The target was a DUF4351 domain-containing protein from Cyanophyceae.

Target sequence: MRESVIYQDILQKGIAQGLAQGLAQGLAQGFAQGEKQGEVAVILRQLHRFCGPINLEIESRIQSLSKPQLEELSKALLDFTKLADLQQWLDSH

Starting antibody Fv, with the heavy chain (HC) and light chain (LC) each numbered sequentially: VH: QVQLVQSGAEVKKPGASVKVSCKASGYTFTDYSMHWVRQAPGQGLEWMGYINPDFGYTKYAQNFQDRVTMTRDTSISTAYMELSRLRSDDTAVYYCARFSGKIDGPMGLDYWGQGTTVTVSS VL: DIVMSQSPSSLSASVGDRVTITCKSSQSLFYEGRNKNELAWYQQKPGKSPKLLIYWASSRESGVPDRFSGSGSGTDFTLTISSLQPEDFATYYCQQTYYGLTFGQGTKLEIK

Co-folded model of the target and the binder:
Amino acid sequence: MRESVIYQDILQKGIAQGLAQGLAQGLAQGFAQGEKQGEVAVILRQLHRFCGPINLEIESRIQSLSKPQLEELSKALLDFTKLADLQQWLDSH
Amino acid sequence: QVQLVQSGAEVKKPGASVKVSCKASGYTFTDYSMHWVRQAPGQGLEWMGYINPDFGYTKYAQNFQDRVTMTRDTSISTAYMELSRLRSDDTAVYYCARFSGKIDGPMGLDYWGQGTTVTVSS
Amino acid sequence: DIVMSQSPSSLSASVGDRVTITCKSSQSLFYEGRNKNELAWYQQKPGKSPKLLIYWASSRESGVPDRFSGSGSGTDFTLTISSLQPEDFATYYCQQTYYGLTFGQGTKLEIK
Repeated sequence: MRESVIYQDILQKGIAQGLAQGLAQGLAQGFAQGEKQGEVAVILRQLHRFCGPINLEIESRIQSLSKPQLEELSKALLDFTKLADLQQWLDSH
Repeated sequence: QVQLVQSGAEVKKPGASVKVSCKASGYTFTDYSMHWVRQAPGQGLEWMGYINPDFGYTKYAQNFQDRVTMTRDTSISTAYMELSRLRSDDTAVYYCARFSGKIDGPMGLDYWGQGTTVTVSS
Repeated sequence: DIVMSQSPSSLSASVGDRVTITCKSSQSLFYEGRNKNELAWYQQKPGKSPKLLIYWASSRESGVPDRFSGSGSGTDFTLTISSLQPEDFATYYCQQTYYGLTFGQGTKLEIK
């Protein structure tokens, strides 16, 4: 799990983008919103790579996940090979 | 009694930017994504992208990716679409529309604003 | 990107006629997770905003008359108006909601 260079790099870039966007705002709430924005963007890009195109319903469902659920999904998606794997994960969570 | 009320018509020169507002009422603003769709005179509908108002996540259509910015202000239930580096072929009516993505309900753009005419001319 | 193609581009018909408009997508719109097709139909009258008629390919939006029906699966979809009324003069658009959102070019329905 520590050896997942792709996911660690993507997460750090997403956090850096959120911090860059949030610097103009200068607020703790701005950082929290920017951090979730970055996490969702990264997860959706990876899901697109591992599962193919994600429909708008699933995209919206992922956006409503809590931060712990997003973190859990970011680990689980490493084993996904098709959209059905994601659907099954979402249905059990 | 869902209502989306957009800002008024704009006339712009090429190279300028335009920012259209969309004020929502009659529902919880942060529960539904807000989409933007434009329609050039005599032409069809063109999807531009959406914003999730809850935390500001955006997704843009490829054609607009480098020119469009969508934002919102949750304190006044208002979404914004800004289009930069305007050209004459950006002349269109711009609509905001709410997306109803409910599992057991409609899957589509169920309520639309009245449209904002943007004219780009030299 | 999923390309949506409508036919015909325009159509003239009389009150009482049965009208059929078709929409084809470049990729399947069938979503296995819900066993539904990600296809919507909109009606737009001149000078007005579009109105959602049909979602999930065949489900009517609240307040839409029974004469409007949607059918089809995969890549081929149809909007049918079973008995055309004078107020049905409009342009009709299909839209996929599977990946991104794209509209068909529109079908202008003129009533004789």

All structures and binding effects described here were computed, not measured.

The first design carried LC Y98F and, set against the starting antibody, was predicted to be a roughly equivalent binder. In CDR-L3, Y98 had made a backbone-to-backbone hydrogen bond with target N55. The phenylalanine packed against N55 and made a backbone bond with target L56 instead, while LC Y99 lost contact with target H48. Backbone bonds need no side-chain hydroxyl, which may explain why its removal mattered so little. The starting antibody remained the working design.

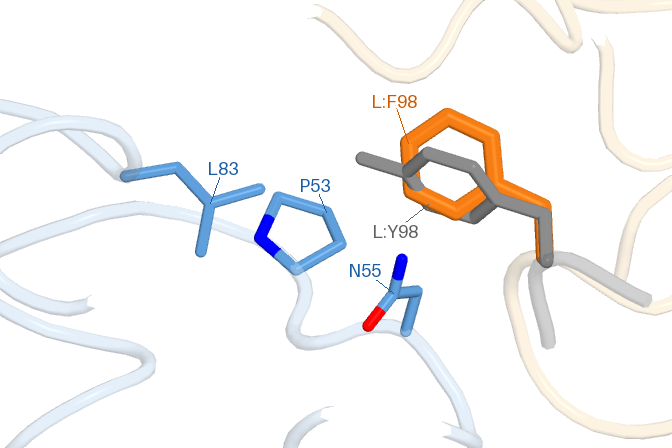
LC Y98F, with the old side chain in gray, the new one in orange, and target P53, N55 and L83 in blue. These views use one predicted model apiece and draw its polar contacts as dashes; the discussion ignores those that don't recur across predictions.

If LC L101Y were made, the modelling indicated, binding would probably be severely compromised. This CDR-L3 leucine rested against target L56, as did HC H35, Y50 and F99. The variant could not be placed on the target with confidence, so its contacts were unknown. A likely explanation was that the snug space around L56 could not accept a larger, rigid ring with a polar tip. Leucine was retained.

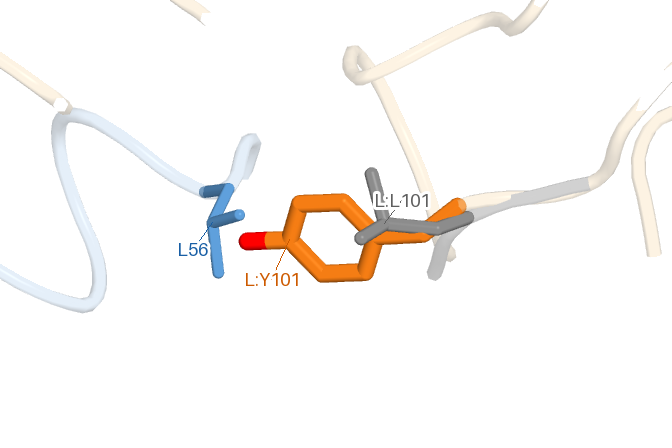
LC L101Y laid onto the working design's pose, beside target L56.

Following HC Y50K + LC G33Q + LC R34N + LC Y99Q, the target was expected to be bound far worse than by the working design. HC Y50 had packed against target L56 and hydrogen-bonded to E59 and Q63. LC R34 had formed a salt bridge with target E57, LC Y99 had leaned on target H48 and P53, and LC G33 had grazed target Q87. No reliable complex emerged. Losing aromatic surface together with a charge pair was plausibly costly, but the blame could not be apportioned, and the set was discarded.

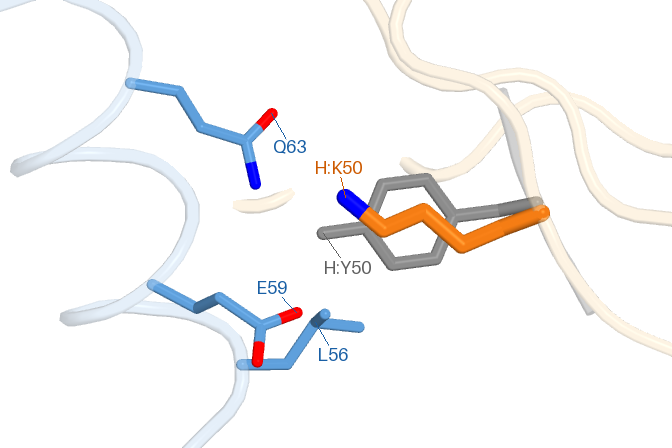
HC Y50K superimposed on the working design's pose, with target L56, E59 and Q63.

After HC F55Y, the predicted affinity was lower. F55, in CDR-H2, lay against target K36, Q37, V40 and Q63, where valine and the carbon stems of polar side chains can offer a greasy surface. Tyrosine adds only a hydroxyl, but burying one without a partner costs energy. That explanation remained an inference, since the variant's placement was uncertain. Phenylalanine stayed.

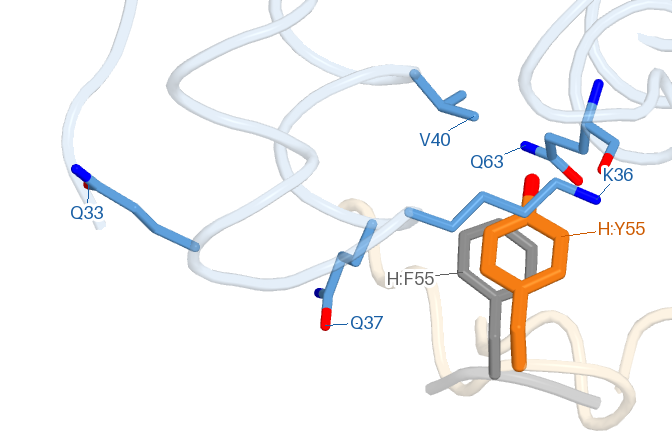
HC F55Y with target Q33, K36, Q37, V40 and Q63.

HC Y50D + LC W56M + LC T97V + LC Y98F amounted to a major downgrade in computed binding. LC W56 had only brushed target E57, LC T97 had made slight contact with target N55 and L56, and LC Y98F alone had been neutral. Suspicion therefore fell on HC Y50D, which removed the ring from target L56 and put an acid where tyrosine had bonded to target E59. With no trustworthy structure and no separate test, this was unproven. None of the mutations was kept.

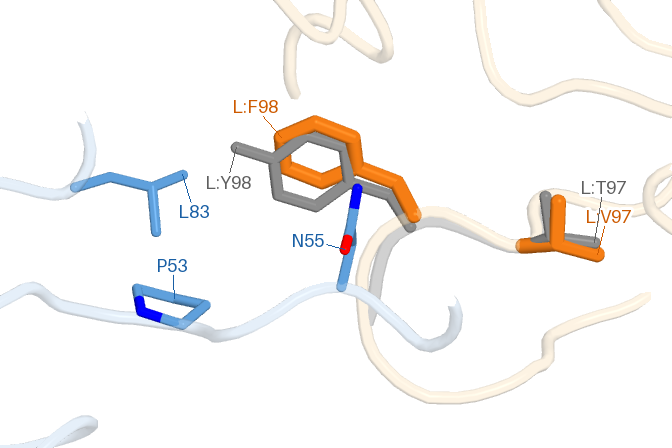
LC Y98F + LC T97V laid onto the working design's pose, near target P53, N55 and L83.

The LC Y99W variant, compared with the working design, was modelled as a weaker binder. The tyrosine had packed against target H48 and P53, and aromatic rings often sit well on proline. Tryptophan kept the aromatic character but yielded no dependable binding geometry, suggesting that the site was sensitive to ring shape or to the loss of the hydroxyl. The mutation was dropped.

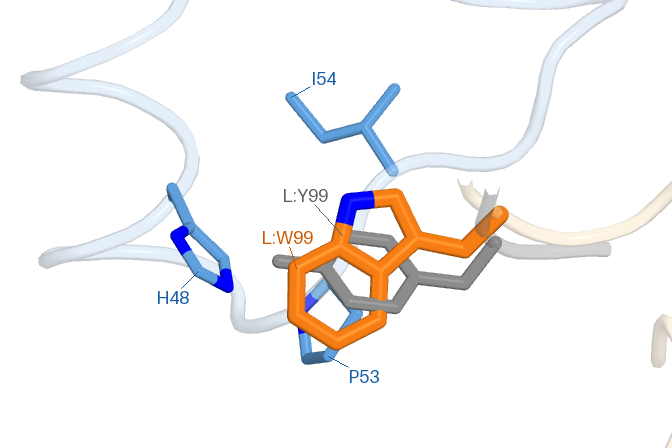
LC Y99W beside target H48, P53 and I54.

Were HC D54K introduced, binding would probably suffer, according to the prediction. This CDR-H2 aspartate had scarcely reached target Q33, and the lysine variant could not be positioned reliably, so the contacts did not explain the result. Reversing the charge might have disturbed the loop carrying HC F55 and Y57. The working design kept D54.

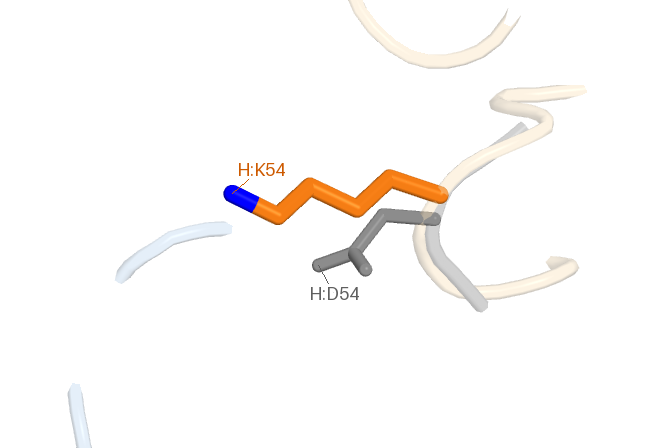
HC D54K, with no target residue near enough to be drawn.

With HC N52Y + HC I103N + LC Y31N + LC E38H, the target was predicted to be held less well than by the working design. HC N52 had hydrogen-bonded to target Q63, and LC E38 to target N55. LC Y31 had covered target N55, I58 and L83, while HC I103 lay at the fringe of target E57. The new contacts could not be established, and either altered hydrogen bonding or reduced packing could have been responsible. The combination was set aside.

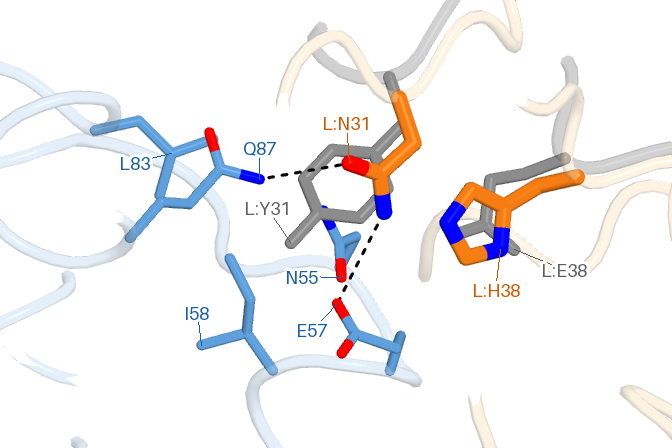
LC Y31N + LC E38H with target N55, E57, I58, L83 and Q87.

After LC E38K, the computed affinity was much lower. E38, in CDR-L1, sat close to the like charge of target E57, so a lysine might have seemed complementary. However, the glutamate also packed against and hydrogen-bonded to target N55, and the variant had no convincing bound arrangement. Lysine's side chain cannot accept a hydrogen bond, and the fit against N55 may have mattered more than charge pairing. The mutation was not adopted.

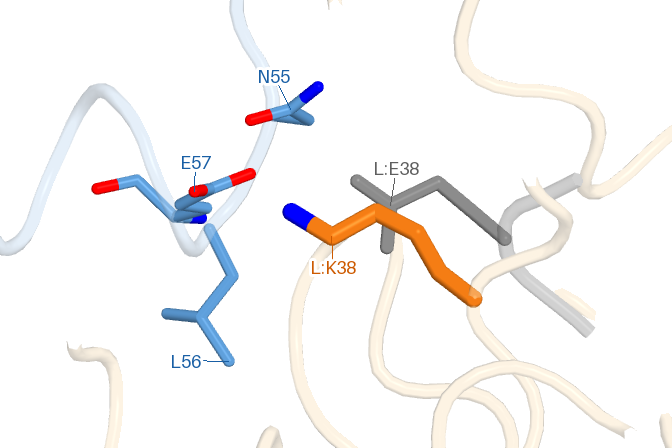
LC E38K near target N55, L56 and E57.

HC Y50I + HC Y57R + HC I103L + LC Y99T was a steep downgrade to predicted binding. HC Y57 had spread across target Q37, V40, A41, L44 and Q63, a helical patch whose nonpolar center seemed ill suited to arginine. The same design removed the HC Y50 ring from target L56, its hydroxyl from target E59 and Q63, and the LC Y99 ring from target H48 and P53. HC I103 had been marginal. No pose was credible enough to interpret, but the combined loss of tyrosines was a reasonable suspect. The working design was unchanged.

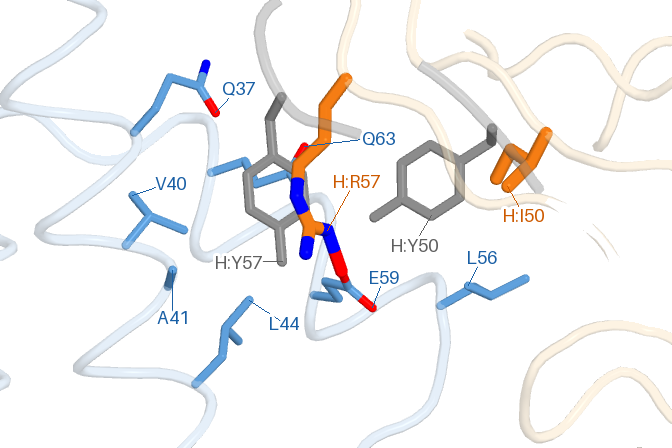
HC Y57R + HC Y50I with target Q37, V40, A41, L44, L56, E59 and Q63.

The HC M107Y variant, set against the working design, was predicted to be a stronger binder. The CDR-H3 methionine had simply packed against target E57. Tyrosine preserved that packing and added a hydrogen bond to the E57 backbone. HC I103 and LC Y31 also closed against E57, the latter with a hydrogen bond, although LC Y99 lost target H48. A rigid ring with a polar tip apparently suited this site better than a flexible thioether. This variant became the working design.

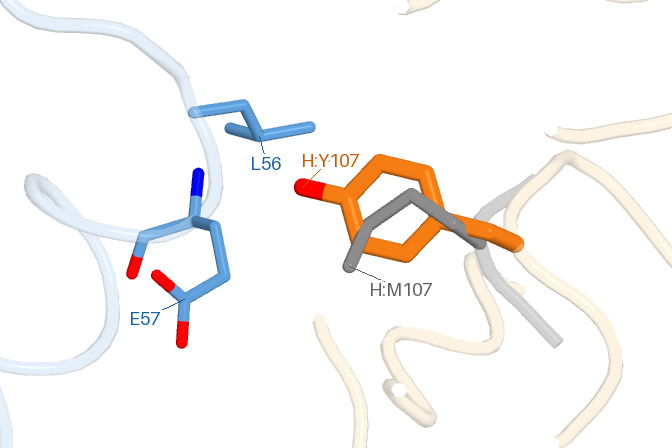
HC M107Y beside target L56 and E57.

If HC F55E + HC K59H + LC Y31L + LC Y98Q were added, modelled binding would be badly impaired. HC F55E put a charge in place of the ring lying on target V40 and its neighbors, and HC K59H removed the lysine that paired with target E59. LC Y31 had contacted target N55, E57 and I58, and LC Y98 had contacted target N55 and L56. The variant's binding mode was unresolved, and no single mutation could be held responsible. The set was rejected.

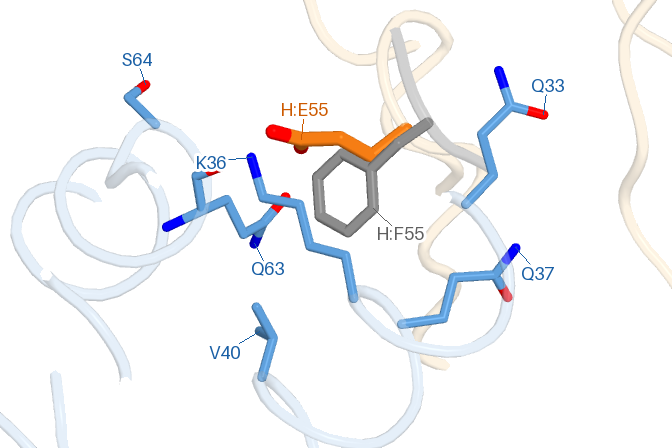
HC F55E overlaid on the working design's pose, with target Q33, K36, Q37, V40, Q63 and S64.

Following LC G33P, the target was expected to be bound more weakly than by the working design. Glycine had hardly touched target Q87, whereas proline packed against both L83 and Q87. HC Y107 gained a hydrogen bond to target N55, and LC Y99 regained target H48. In exchange, LC Y31 lost its hold on target E57, and LC Y98 its backbone bond to target L56. Proline restricts the backbone and may have reshaped CDR-L1, buying peripheral contact at the expense of central interactions. Glycine was kept.

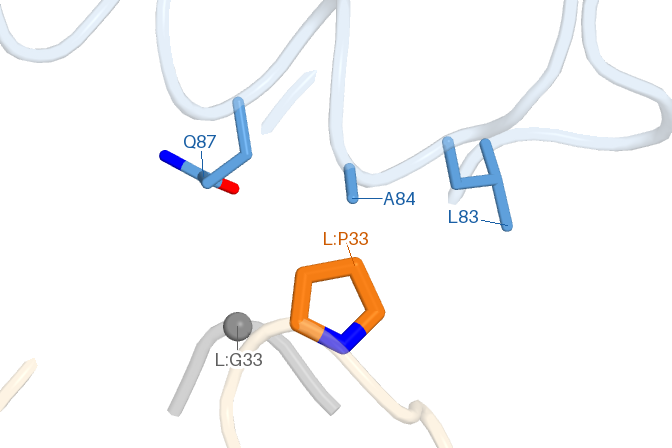
LC G33P with target L83, A84 and Q87.

After LC Y99F, the modelled affinity fell. Phenylalanine maintained packing against target P53 and also reached H48. Elsewhere, HC H35, HC N52 and LC Y31 gained packing, but HC F55 lost target V40, HC I103 left target E57, and LC Y31 lost its hydrogen bond to E57. The deleted hydroxyl had shown no bond to the target, so local contacts did not account for the decline, and the effect may have been indirect. Tyrosine remained.

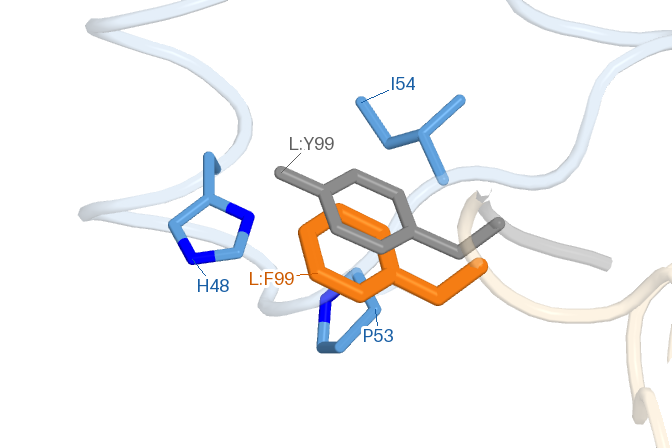
LC Y99F near target H48, P53 and I54.

LC G100N counted as a downgrade to predicted binding. Neither residue made steady contact with the target from this CDR-L3 position. Nevertheless, HC I103 and LC Y31 disengaged from target E57, with Y31 turning to target L83 and Q87, while LC R34 gained packing against E57. Glycine permits tight turns and takes up little room, so replacing it may have shifted the neighboring loops. The mutation was not carried forward.

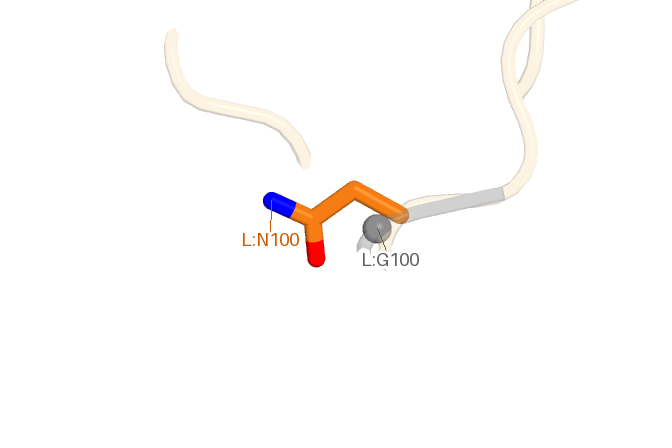
LC G100N, with no target residue within drawing distance.

The HC G101N + LC Y31L + LC E38Y + LC T97D variant was predicted to be a far stronger binder than the working design. HC N101 hydrogen-bonded to target S60, where glycine had made no lasting contact. LC Y38 kept the packing against target N55, gave up the hydrogen bond to it, and both packed against and bonded to target E57. LC L31 rested on target L83, leaving the N55, E57 and I58 contacts of the former tyrosine, and LC D97 only skimmed target N55 and L56. HC K59 gained packing against target E59, while HC F99, HC I103 and LC Y98 lost theirs against target L56, E57 and N55, respectively.

One reading was that LC Y38 took over much of the role of LC Y31 while removing an acid near target E57. No mutation was isolated, however, and LC Y31L had also appeared in a much poorer design, so the credit belonged to the group. All four entered the working design.

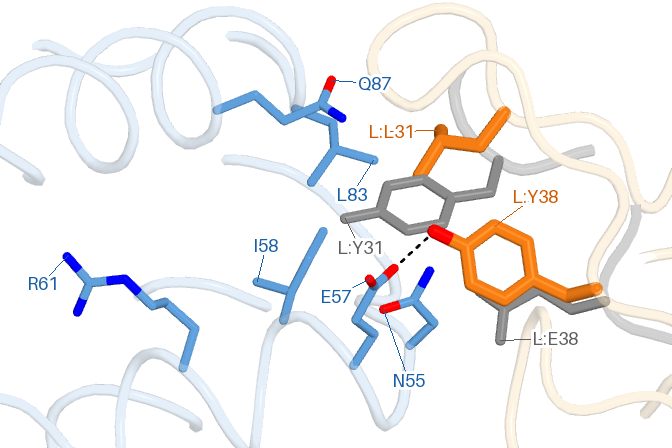
LC Y31L + LC E38Y with target N55, E57, I58, R61, L83 and Q87.

If HC F55D + LC G33N + LC R34Y + LC Y99T were made, the calculation suggested, binding would be greatly weakened. HC F55 had packed against target Q33, K36, Q37, V40 and Q63, a surface that a short, charged aspartate was unlikely to cover. The design also gave up the LC R34 salt bridge to target E57, the LC Y99 ring on target P53 and the flexible LC G33 near target Q87. No well-defined complex was obtained, and any of these losses could have contributed. The set was discarded.

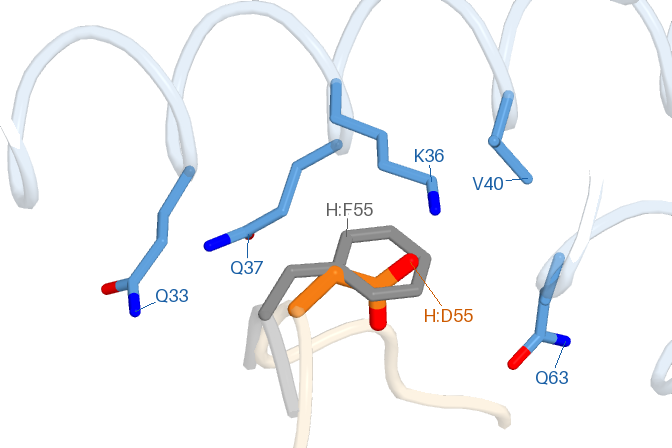
HC F55D laid onto the working design's pose, with target Q33, K36, Q37, V40 and Q63.

The best design overall therefore carried HC G101N + HC M107Y + LC Y31L + LC E38Y + LC T97D. It was predicted to bind far better than the starting antibody, although its interface was modelled with only moderate confidence.

Final sequence: VH: QVQLVQSGAEVKKPGASVKVSCKASGYTFTDYSMHWVRQAPGQGLEWMGYINPDFGYTKYAQNFQDRVTMTRDTSISTAYMELSRLRSDDTAVYYCARFSNKIDGPYGLDYWGQGTTVTVSS VL: DIVMSQSPSSLSASVGDRVTITCKSSQSLFLEGRNKNYLAWYQQKPGKSPKLLIYWASSRESGVPDRFSGSGSGTDFTLTISSLQPEDFATYYCQQDYYGLTFGQGTKLEIK

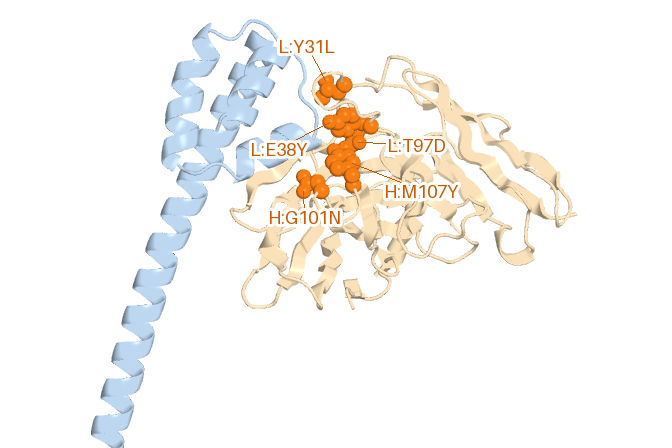
The whole final complex, with the target in pale blue, the antibody in pale orange and the side chains that differ from the start as orange spheres.

Taken together, the predictions favored aromatic CDR-H2 residues against the target's helices: phenylalanine at HC 55 and tyrosine at HC 57 around target V40, and tyrosine at HC 50 reaching target L56, E59 and Q63. Target L56 was also well served by a compact leucine at LC 101, and target P53 by tyrosine at LC 99. Around target E57, the favored arrangement combined packing and hydrogen bonding from tyrosines at HC 107 and LC 38 with a salt bridge from LC R34. HC K59 paired with target E59, asparagines at HC 52 and 101 bonded to target Q63 and S60, and LC L31 met target L83, though several of these preferences rested only on grouped mutations. The predictions disfavored added polarity at HC 55, a bulky ring at LC 101, other aromatics at LC 99, lysine at LC 38 or HC 54, and replacement of the glycines at LC 33 and 100, even when new contacts appeared.